User: The target is the H-type small acid-soluble spore protein from Bacillaceae.

Target sequence (residues unprefixed): MSQYKKVSTCCGSTIKEDKTCDCPCQLIIALFNLLYRVDAGVTRVLYNGRPVGLHGAVDYEDGGTATVKFTENGIEQTIIVDSANDNVLYSFENVTKIEVTCVGDTCVGSVGVNGMTEPCR

Starting antibody Fv (heavy chain H:, light chain L:, each numbered sequentially): VH: EVQLVQSGAEVKKPGASVKVSCKASGYTFTDYLIHWVRQAPGQGLEWIGYIYPLEDFATYRRKFQGRVTMTADTSTSTVYMELSSLRSEDTAVYYCARDDLVRYSYRGLYYWGQGTLVTVSS VL: DVQVTQSPSSLSASVGDRVTITCRSSQSIDSYNRPNSLSWYLHKPGKAPQLLIYEASNRASGVPDRFSGSGSGTDFTLTISSLQPEDFATYYCQQRRAYRLTFGQGTKVEIK

Modelled complex:
């Protein structure tokens, strides 16, 4: 059974319930899908912009194996989806870029966003 | 107001092709998917595929792969579905319907075109 | 692809009756970020399908209170609490675990 999950934290951490929250960041709740269709051997950029916290799942719909890279704090975090592993949860802070690369048949799927946070000021 | 207006009825012979249009208005055309669904006489609803107008890419049910092509014209806010190598069992009413990309709150297919009857007879 | 099967295929009922239609999917459609994406439609000849219920239990805009949906995972139910004359139609469930859709075969509700 799958459950809806929201990330509702002070600066992205639930552990801070035991302490005073002092982070001035704003929670932005965004519920959307970034659809992709990427031919084999091609890399497509789905997001390139200011740092945002992103929380949700990567979904496989059809085609080969999709490698979805989130650049979190300048470091690539990799999610792989295919027909056998078609829904992979993620939770990253300070994401500046999302890229999709496909191997095999043309990859179709989505990067689902269930929650978004702005970085602290 | 959101409207999807389809082209008129078509009569075709087996082996021919048909191209049905679905003109959208009342919303930002490139922000939504368009599904195509048909109903043959005495049969249930059957999903054919969808097109995403922003990227002009489409995905089809496997049984139609190779016979169906969906395209979009953003300048006229119109989606087209072309079905080739027609057979008598392709006689049906063909509908377009709008789907959104809002996650978690998928609202089903609320807006539909009026339907286009395609008759395939010898 | 995910398959959905409705039961019954048809039924006869009178105005005022309580009607229950079930939909079973071949695999769970309750995912982490798309929980229970199952919709119900009413379809009459000569008209486009009308959305009744989305996400298993949410009534679409303009749909009367007598229509309700329930269920999760693989088993879903549409209930019409008191059948009205305009409710004689064919009803379809439709799943979307992703954007590839599957409709049930339909349930025809006929006047007794």
């Amino acid at each position: 059974m799958s459950q809806y999950k929201k990330v509702s934290t002070c600066c992205g951490s639930t552990i801070k319930e035991d302490k005073t929250c002092d982070c001035p960041c704003q929670l932005i709740i965004a519920l959307f899908n970034l659809l992709y269709r990427v031919d084999a051997g091609v890399t497509r950029v789905l997001y390139n912009g200011r740092p945002v916290g992103l929380h949700g799942a990567v979904d496989y719909e059809d085609g080969g194996t999709a490698t979805v890279k989130f650049t979190e704090n300048g470091i690539e975090q990799t999610i792989i989806v295919d027909s056998a592993n078609d829904n992979v949860l993620y939770s990253f802070e300070n994401v500046t870029k999302i890229e999709v690369t496909c191997v095999g048949d043309t990859c179709v799927g989505s990067v689902g966003v269930n929650g978004m946070t702005e970085p602290c000021r | 107001e959101v409207q999807l207006v389809q082209s008129g009825a078509e009569v075709k012979k087996p082996g021919a092709s048909v191209k049905v249009s679905c003109k959208a208005s009342g919303y930002t055309f490139t922000d939504y998917l368009i599904h195509w669904v048909r109903q043959a006489p005495g049969q249930g609803l059957e999903w054919i595929g969808y097109i995403y107008p922003l990227e002009d890419f489409a995905t089809y049910r496997r049984k139609f792969q190779g016979r169906v092509t969906m395209t979009a014209d953003t300048s006229t806010s119109t989606v087209y579905m072309e079905l080739s190598s027609l057979r008598s069992e392709d006689t049906a009413v063909y509908y377009c319907a709008r789907d959104d990309l809002v996650r978690y709150s998928y609202r089903g297919l609320y807006y539909w075109g009026q339907g286009t009857l395609v008759t395939v007879s010898s | 692809d995910v398959q959905v099967t409705q039961s019954p295929s048809s039924l006869s009922a009178s105005v005022g009756d309580r009607v229950t239609i079930t939909c079973r999917s071949s695999q769970s459609i309750d995912s982490y970020n798309r929980p229970n994406s199952l919709s119900w439609y009413l379809h009459k000849p000569g008209k486009a399908p009308q959305l009744l219920i989305y996400e298993a239990s949410n009534r679409a805009s303009g749909v009367p209170d007598r229509f309700s949906g329930s269920g999760s995972g693989t088993d879903f139910t549409l209930t019409i609490s008191s059948l009205q004359p305009e409710d004689f139609a064919t009803y379809y469930c439709q799943q979307r675990r992703a954007y590839r859709l599957t409709f049930g075969q339909g349930t025809k509700v006929e006047i007794k």

Expert: All structures and binding effects here come from computation rather than measurement.

User: What does H:F57L do?

Expert: H:F57L is predicted to weaken binding, so the starting design remains the baseline. In CDR-H2, H:F57 lies against the target's strand residues L35, Y36 and R37. Leucine probably covers that patch less well than an aromatic ring, though the variant cannot be placed reliably enough to describe its contacts.

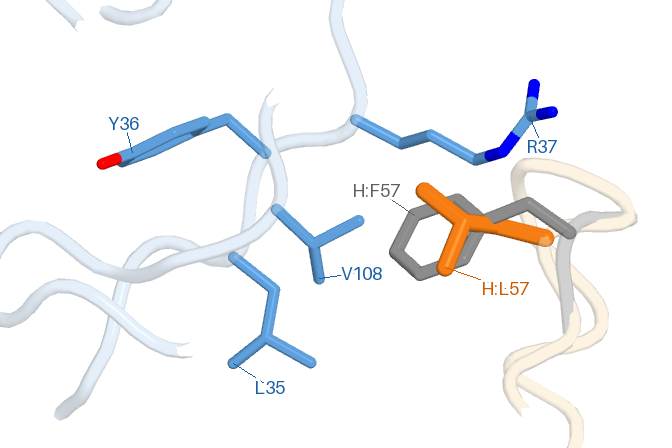
H:F57L is overlaid on the earlier pose, with the old side chain gray, the new one orange, and target L35, Y36, R37 and V108 blue. Here and below, any dashes link polar atoms that lie close in one sampled model; some don't hold up in repeat predictions, and the text doesn't count them.

User: And H:F57W?

Expert: H:F57W is predicted to strengthen binding greatly, and this variant becomes the baseline. Tryptophan retains L35, Y36 and R37 and also reaches V108, suggesting that its larger ring buries more nonpolar surface. Elsewhere, a hydrogen bond involving backbone forms between L:Y32 and N87, while another between L:R100 and E61 disappears.

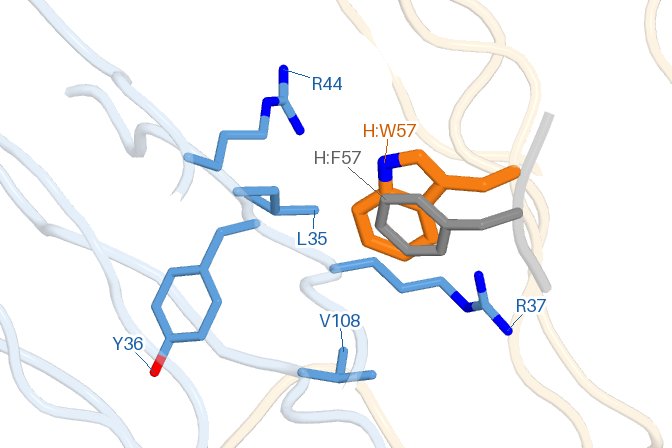
H:F57W is shown with target L35, Y36, R37, R44 and V108.

User: What happens with H:L101G?

Expert: The predicted effect of H:L101G is positive, and it joins the baseline. The CDR-H3 leucine touches L35 and makes backbone hydrogen bonds with N33. Glycine keeps a bond to N33, while neighboring H:V102 takes over the backbone pairing with N33 and the contact with L35. H:R103 loses its backbone bond to L31. Glycine's flexibility may let the loop settle more comfortably along the target strand.

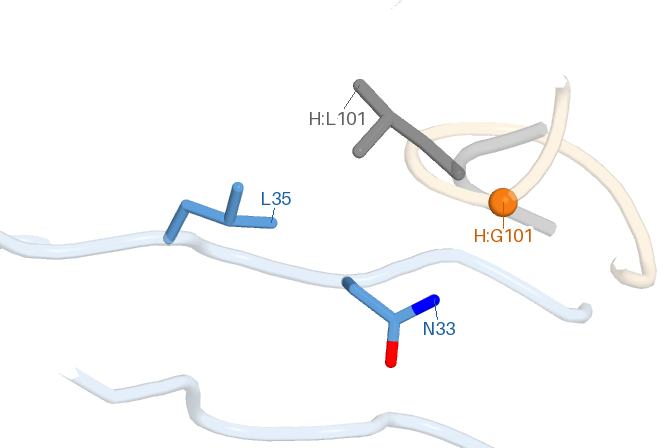
H:L101G appears beside target N33 and L35.

User: How does H:Y52T fare?

Expert: With H:Y52T, the antibody is less likely to bind, by the model, so the tyrosine stays. This CDR-H2 ring rests on L35, whereas threonine finds no lasting contact, and the salt bridge from H:E55 to R44 also goes. New contacts from H:Y50 to L35 and from L:Y99 to E61 apparently cannot compensate for the shorter side chain.

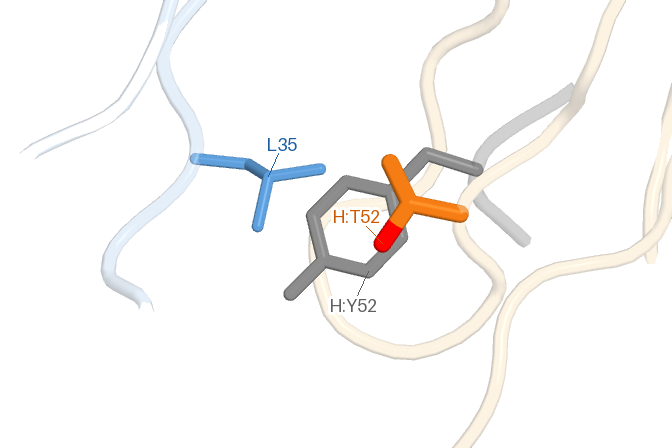
H:Y52T is drawn with target L35.

User: What about H:W57F?

Expert: H:W57F has a strongly negative predicted effect, and the baseline keeps tryptophan. Phenylalanine still meets L35, Y36 and R37 but loses V108. This reversal supports the idea that tryptophan's extra reach matters, even with the altered CDR-H3.

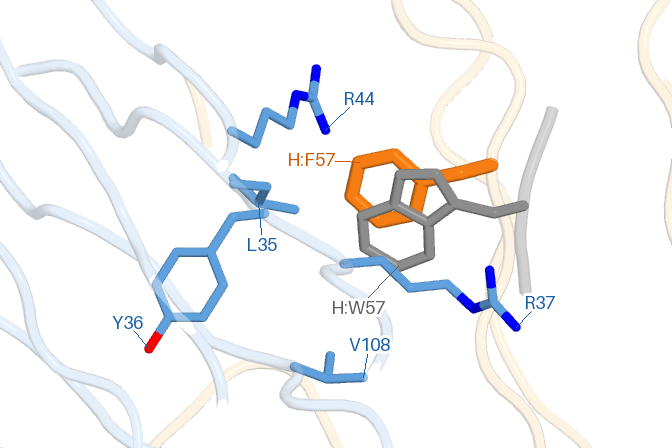
H:W57F is shown among target L35, Y36, R37, R44 and V108.

User: In the light chain, what does L:Y32W do?

Expert: L:Y32W leaves predicted binding about the same and is not carried forward. In the baseline, this CDR-L1 tyrosine touches L89 and has a backbone hydrogen bond with N87. Tryptophan lies against G56, L89 and N114 but lacks that bond, so the added surface may simply offset the lost polar contact.

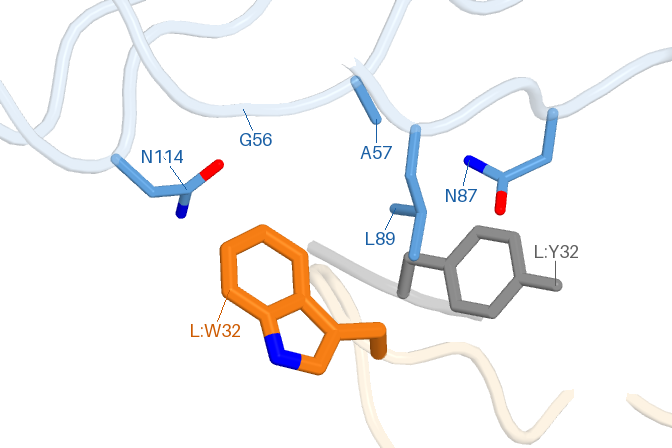
L:Y32W appears with target G56, A57, N87, L89 and N114.

User: And L:R100G?

Expert: L:R100G is predicted to weaken binding, so the baseline stands. The CDR-L3 arginine leans on E61 and forms a salt bridge with D62. Glycine offers only a backbone hydrogen bond to E61, and H:W57 also loses touch with V108. Removing a positive charge beside these acidic residues is a plausible cause, though the heavy-chain change may contribute.

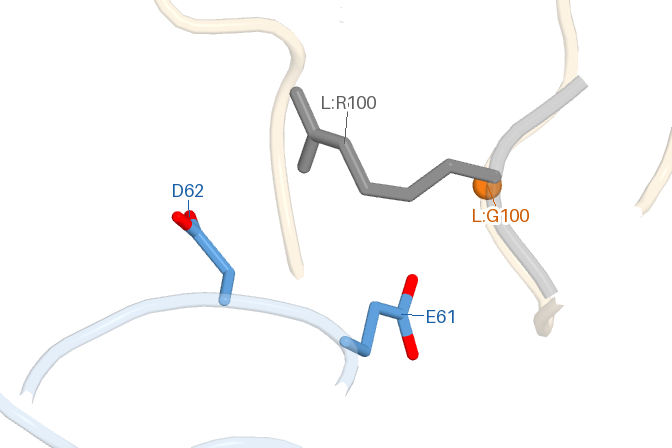
L:R100G is drawn beside target E61 and D62.

User: What is the effect of L:A98N?

Expert: L:A98N makes the antibody more likely to bind, by the model, and enters the baseline. Both alanine and asparagine at this CDR-L3 position sit against E61. A polar amide may suit that charged neighbor better, but the unchanged contacts do not explain the gain.

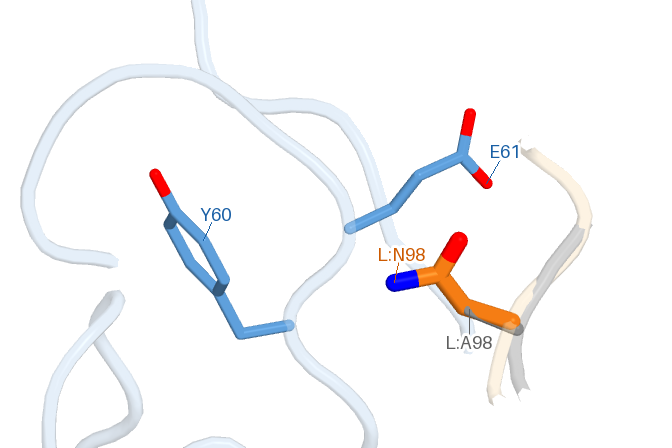
L:A98N is shown with target Y60 and E61.

User: How about L:R34F?

Expert: The predicted effect of L:R34F is roughly neutral, and arginine stays. Its salt bridge from CDR-L1 to D59 gives way to a ring that only grazes target N33 and D59. Meanwhile, L:Y32 gains contact with A57, and L:N33 settles against D59 and trades its hydrogen bond to N87 for one to the A57 backbone. These adjustments may make up for the missing charge pair.

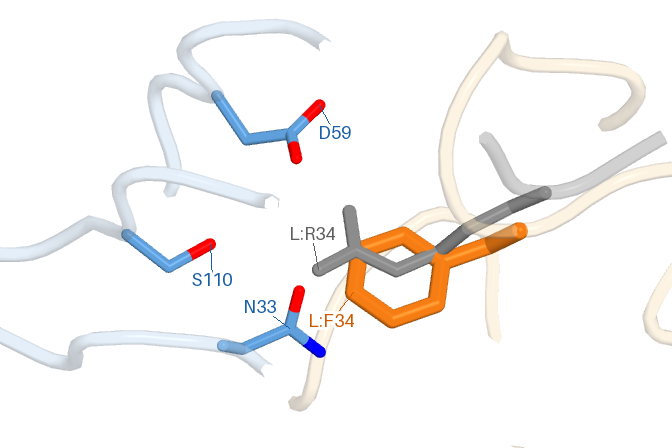
L:R34F appears with target N33, D59 and S110.

User: What does H:S105W do?

Expert: H:S105W makes little difference to predicted binding, so serine is retained. This CDR-H3 serine only brushes the target loop residue L31, and tryptophan makes similarly faint contact with N114. The large ring seems to find no snug site here.

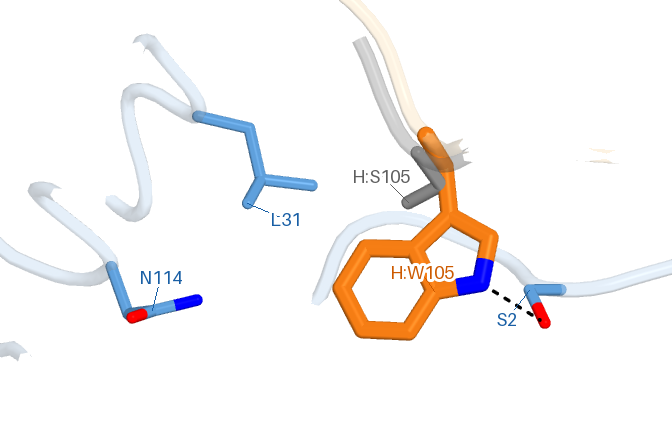
H:S105W is drawn with target S2, L31 and N114.

User: And H:S105F?

Expert: The H:S105F variant is about as likely to bind as the baseline, by the model, and is set aside. Phenylalanine makes fuller contact with L31 than serine does, but covering that residue appears to add little.

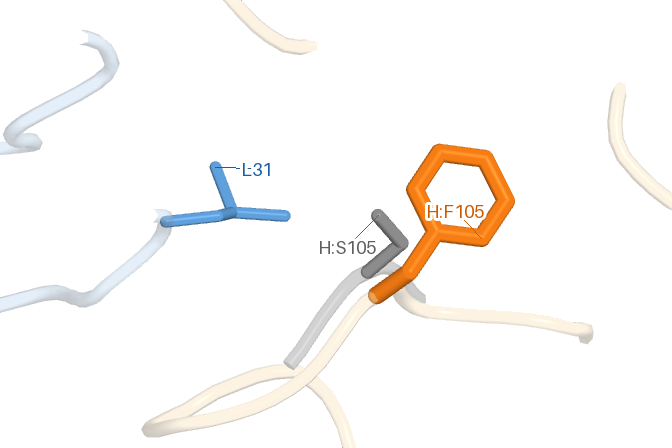
H:S105F is shown beside target L31.

User: What about H:S105R?

Expert: Predicted binding is essentially unchanged with H:S105R, and the baseline holds. Arginine also lies against L31 more fully than serine, but it gains no salt bridge, so its charge seems to go unused.

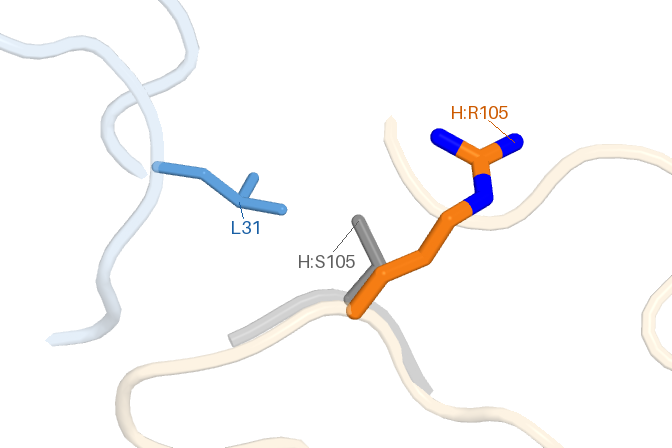
H:S105R appears next to target L31.

User: How does H:S105V compare?

Expert: H:S105V also has a neutral predicted effect and is not kept. Valine firms up serine's faint contact with target L31, and L:S31 now touches N87. With such different side chains faring alike, this position probably contributes little to the interface.

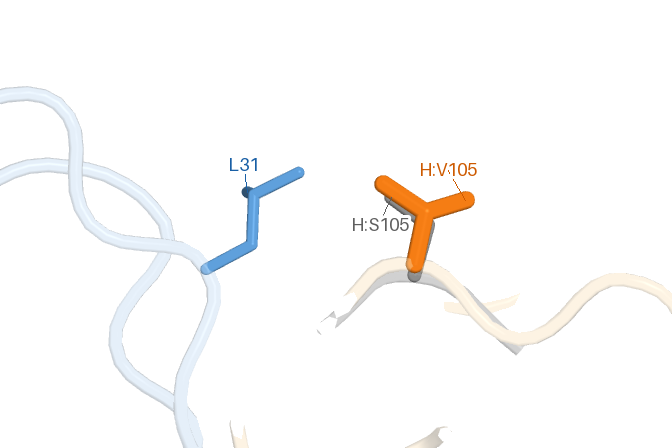
H:S105V is drawn with target L31.

User: What happens with L:R97K?

Expert: L:R97K is predicted to leave binding about where it is, so arginine remains. Either side chain forms a salt bridge from CDR-L3 to the target loop residue D86, which suggests that the exact shape of the positive group matters little.

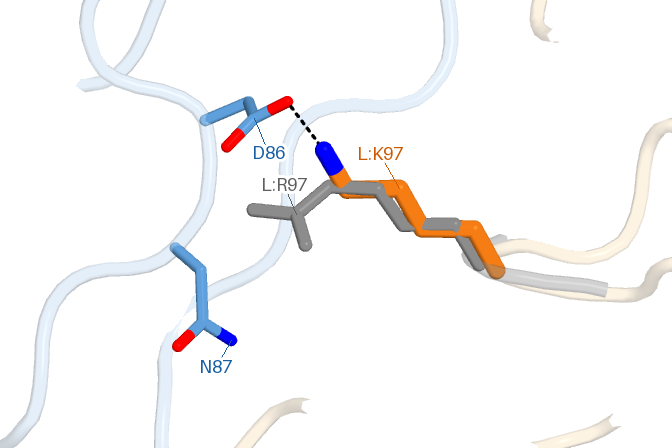
L:R97K is shown with target D86 and N87.

User: Which design is best overall?

Expert: The variant carrying H:F57W/H:L101G/L:A98N is best. It is predicted to bind far more strongly than the start, and its interface is modelled with confidence.

Its sequence is: VH: EVQLVQSGAEVKKPGASVKVSCKASGYTFTDYLIHWVRQAPGQGLEWIGYIYPLEDWATYRRKFQGRVTMTADTSTSTVYMELSSLRSEDTAVYYCARDDGVRYSYRGLYYWGQGTLVTVSS VL: DVQVTQSPSSLSASVGDRVTITCRSSQSIDSYNRPNSLSWYLHKPGKAPQLLIYEASNRASGVPDRFSGSGSGTDFTLTISSLQPEDFATYYCQQRRNYRLTFGQGTKVEIK

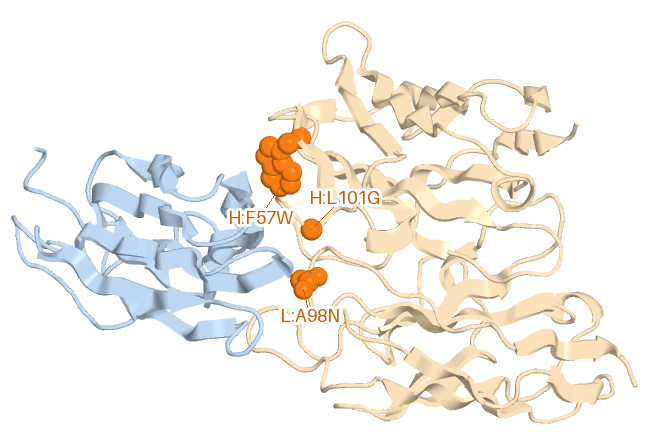
The whole final complex shows the target in pale blue and the binder in pale orange, with side chains that differ from the start as orange spheres.

User: What does this target want from a binder?

Expert: The predictions favor nonpolar cover around L35, above all tryptophan at H:57, which spans L35, Y36, R37 and V108. H:Y52, H:L33, H:V102 and L:Y99 also surround L35. Glycine is preferred to leucine at H:101, with the CDR-H3 backbone hydrogen-bonding to target N33.

They also favor polar and positive partners for the acidic residues, with asparagine at L:98 beside E61 and arginine at L:100 against D62. The best model further pairs H:R62 with D62, L:R34 with D59, L:R97 with D86 and the acidic H:E55 with R44, although phenylalanine at L:34 or lysine at L:97 serves about equally well.

The predictions argue against shrinking H:W57 or H:Y52, or removing the side chain of L:R100. Extra bulk at L:32 or H:105 is tolerated but brings no expected gain.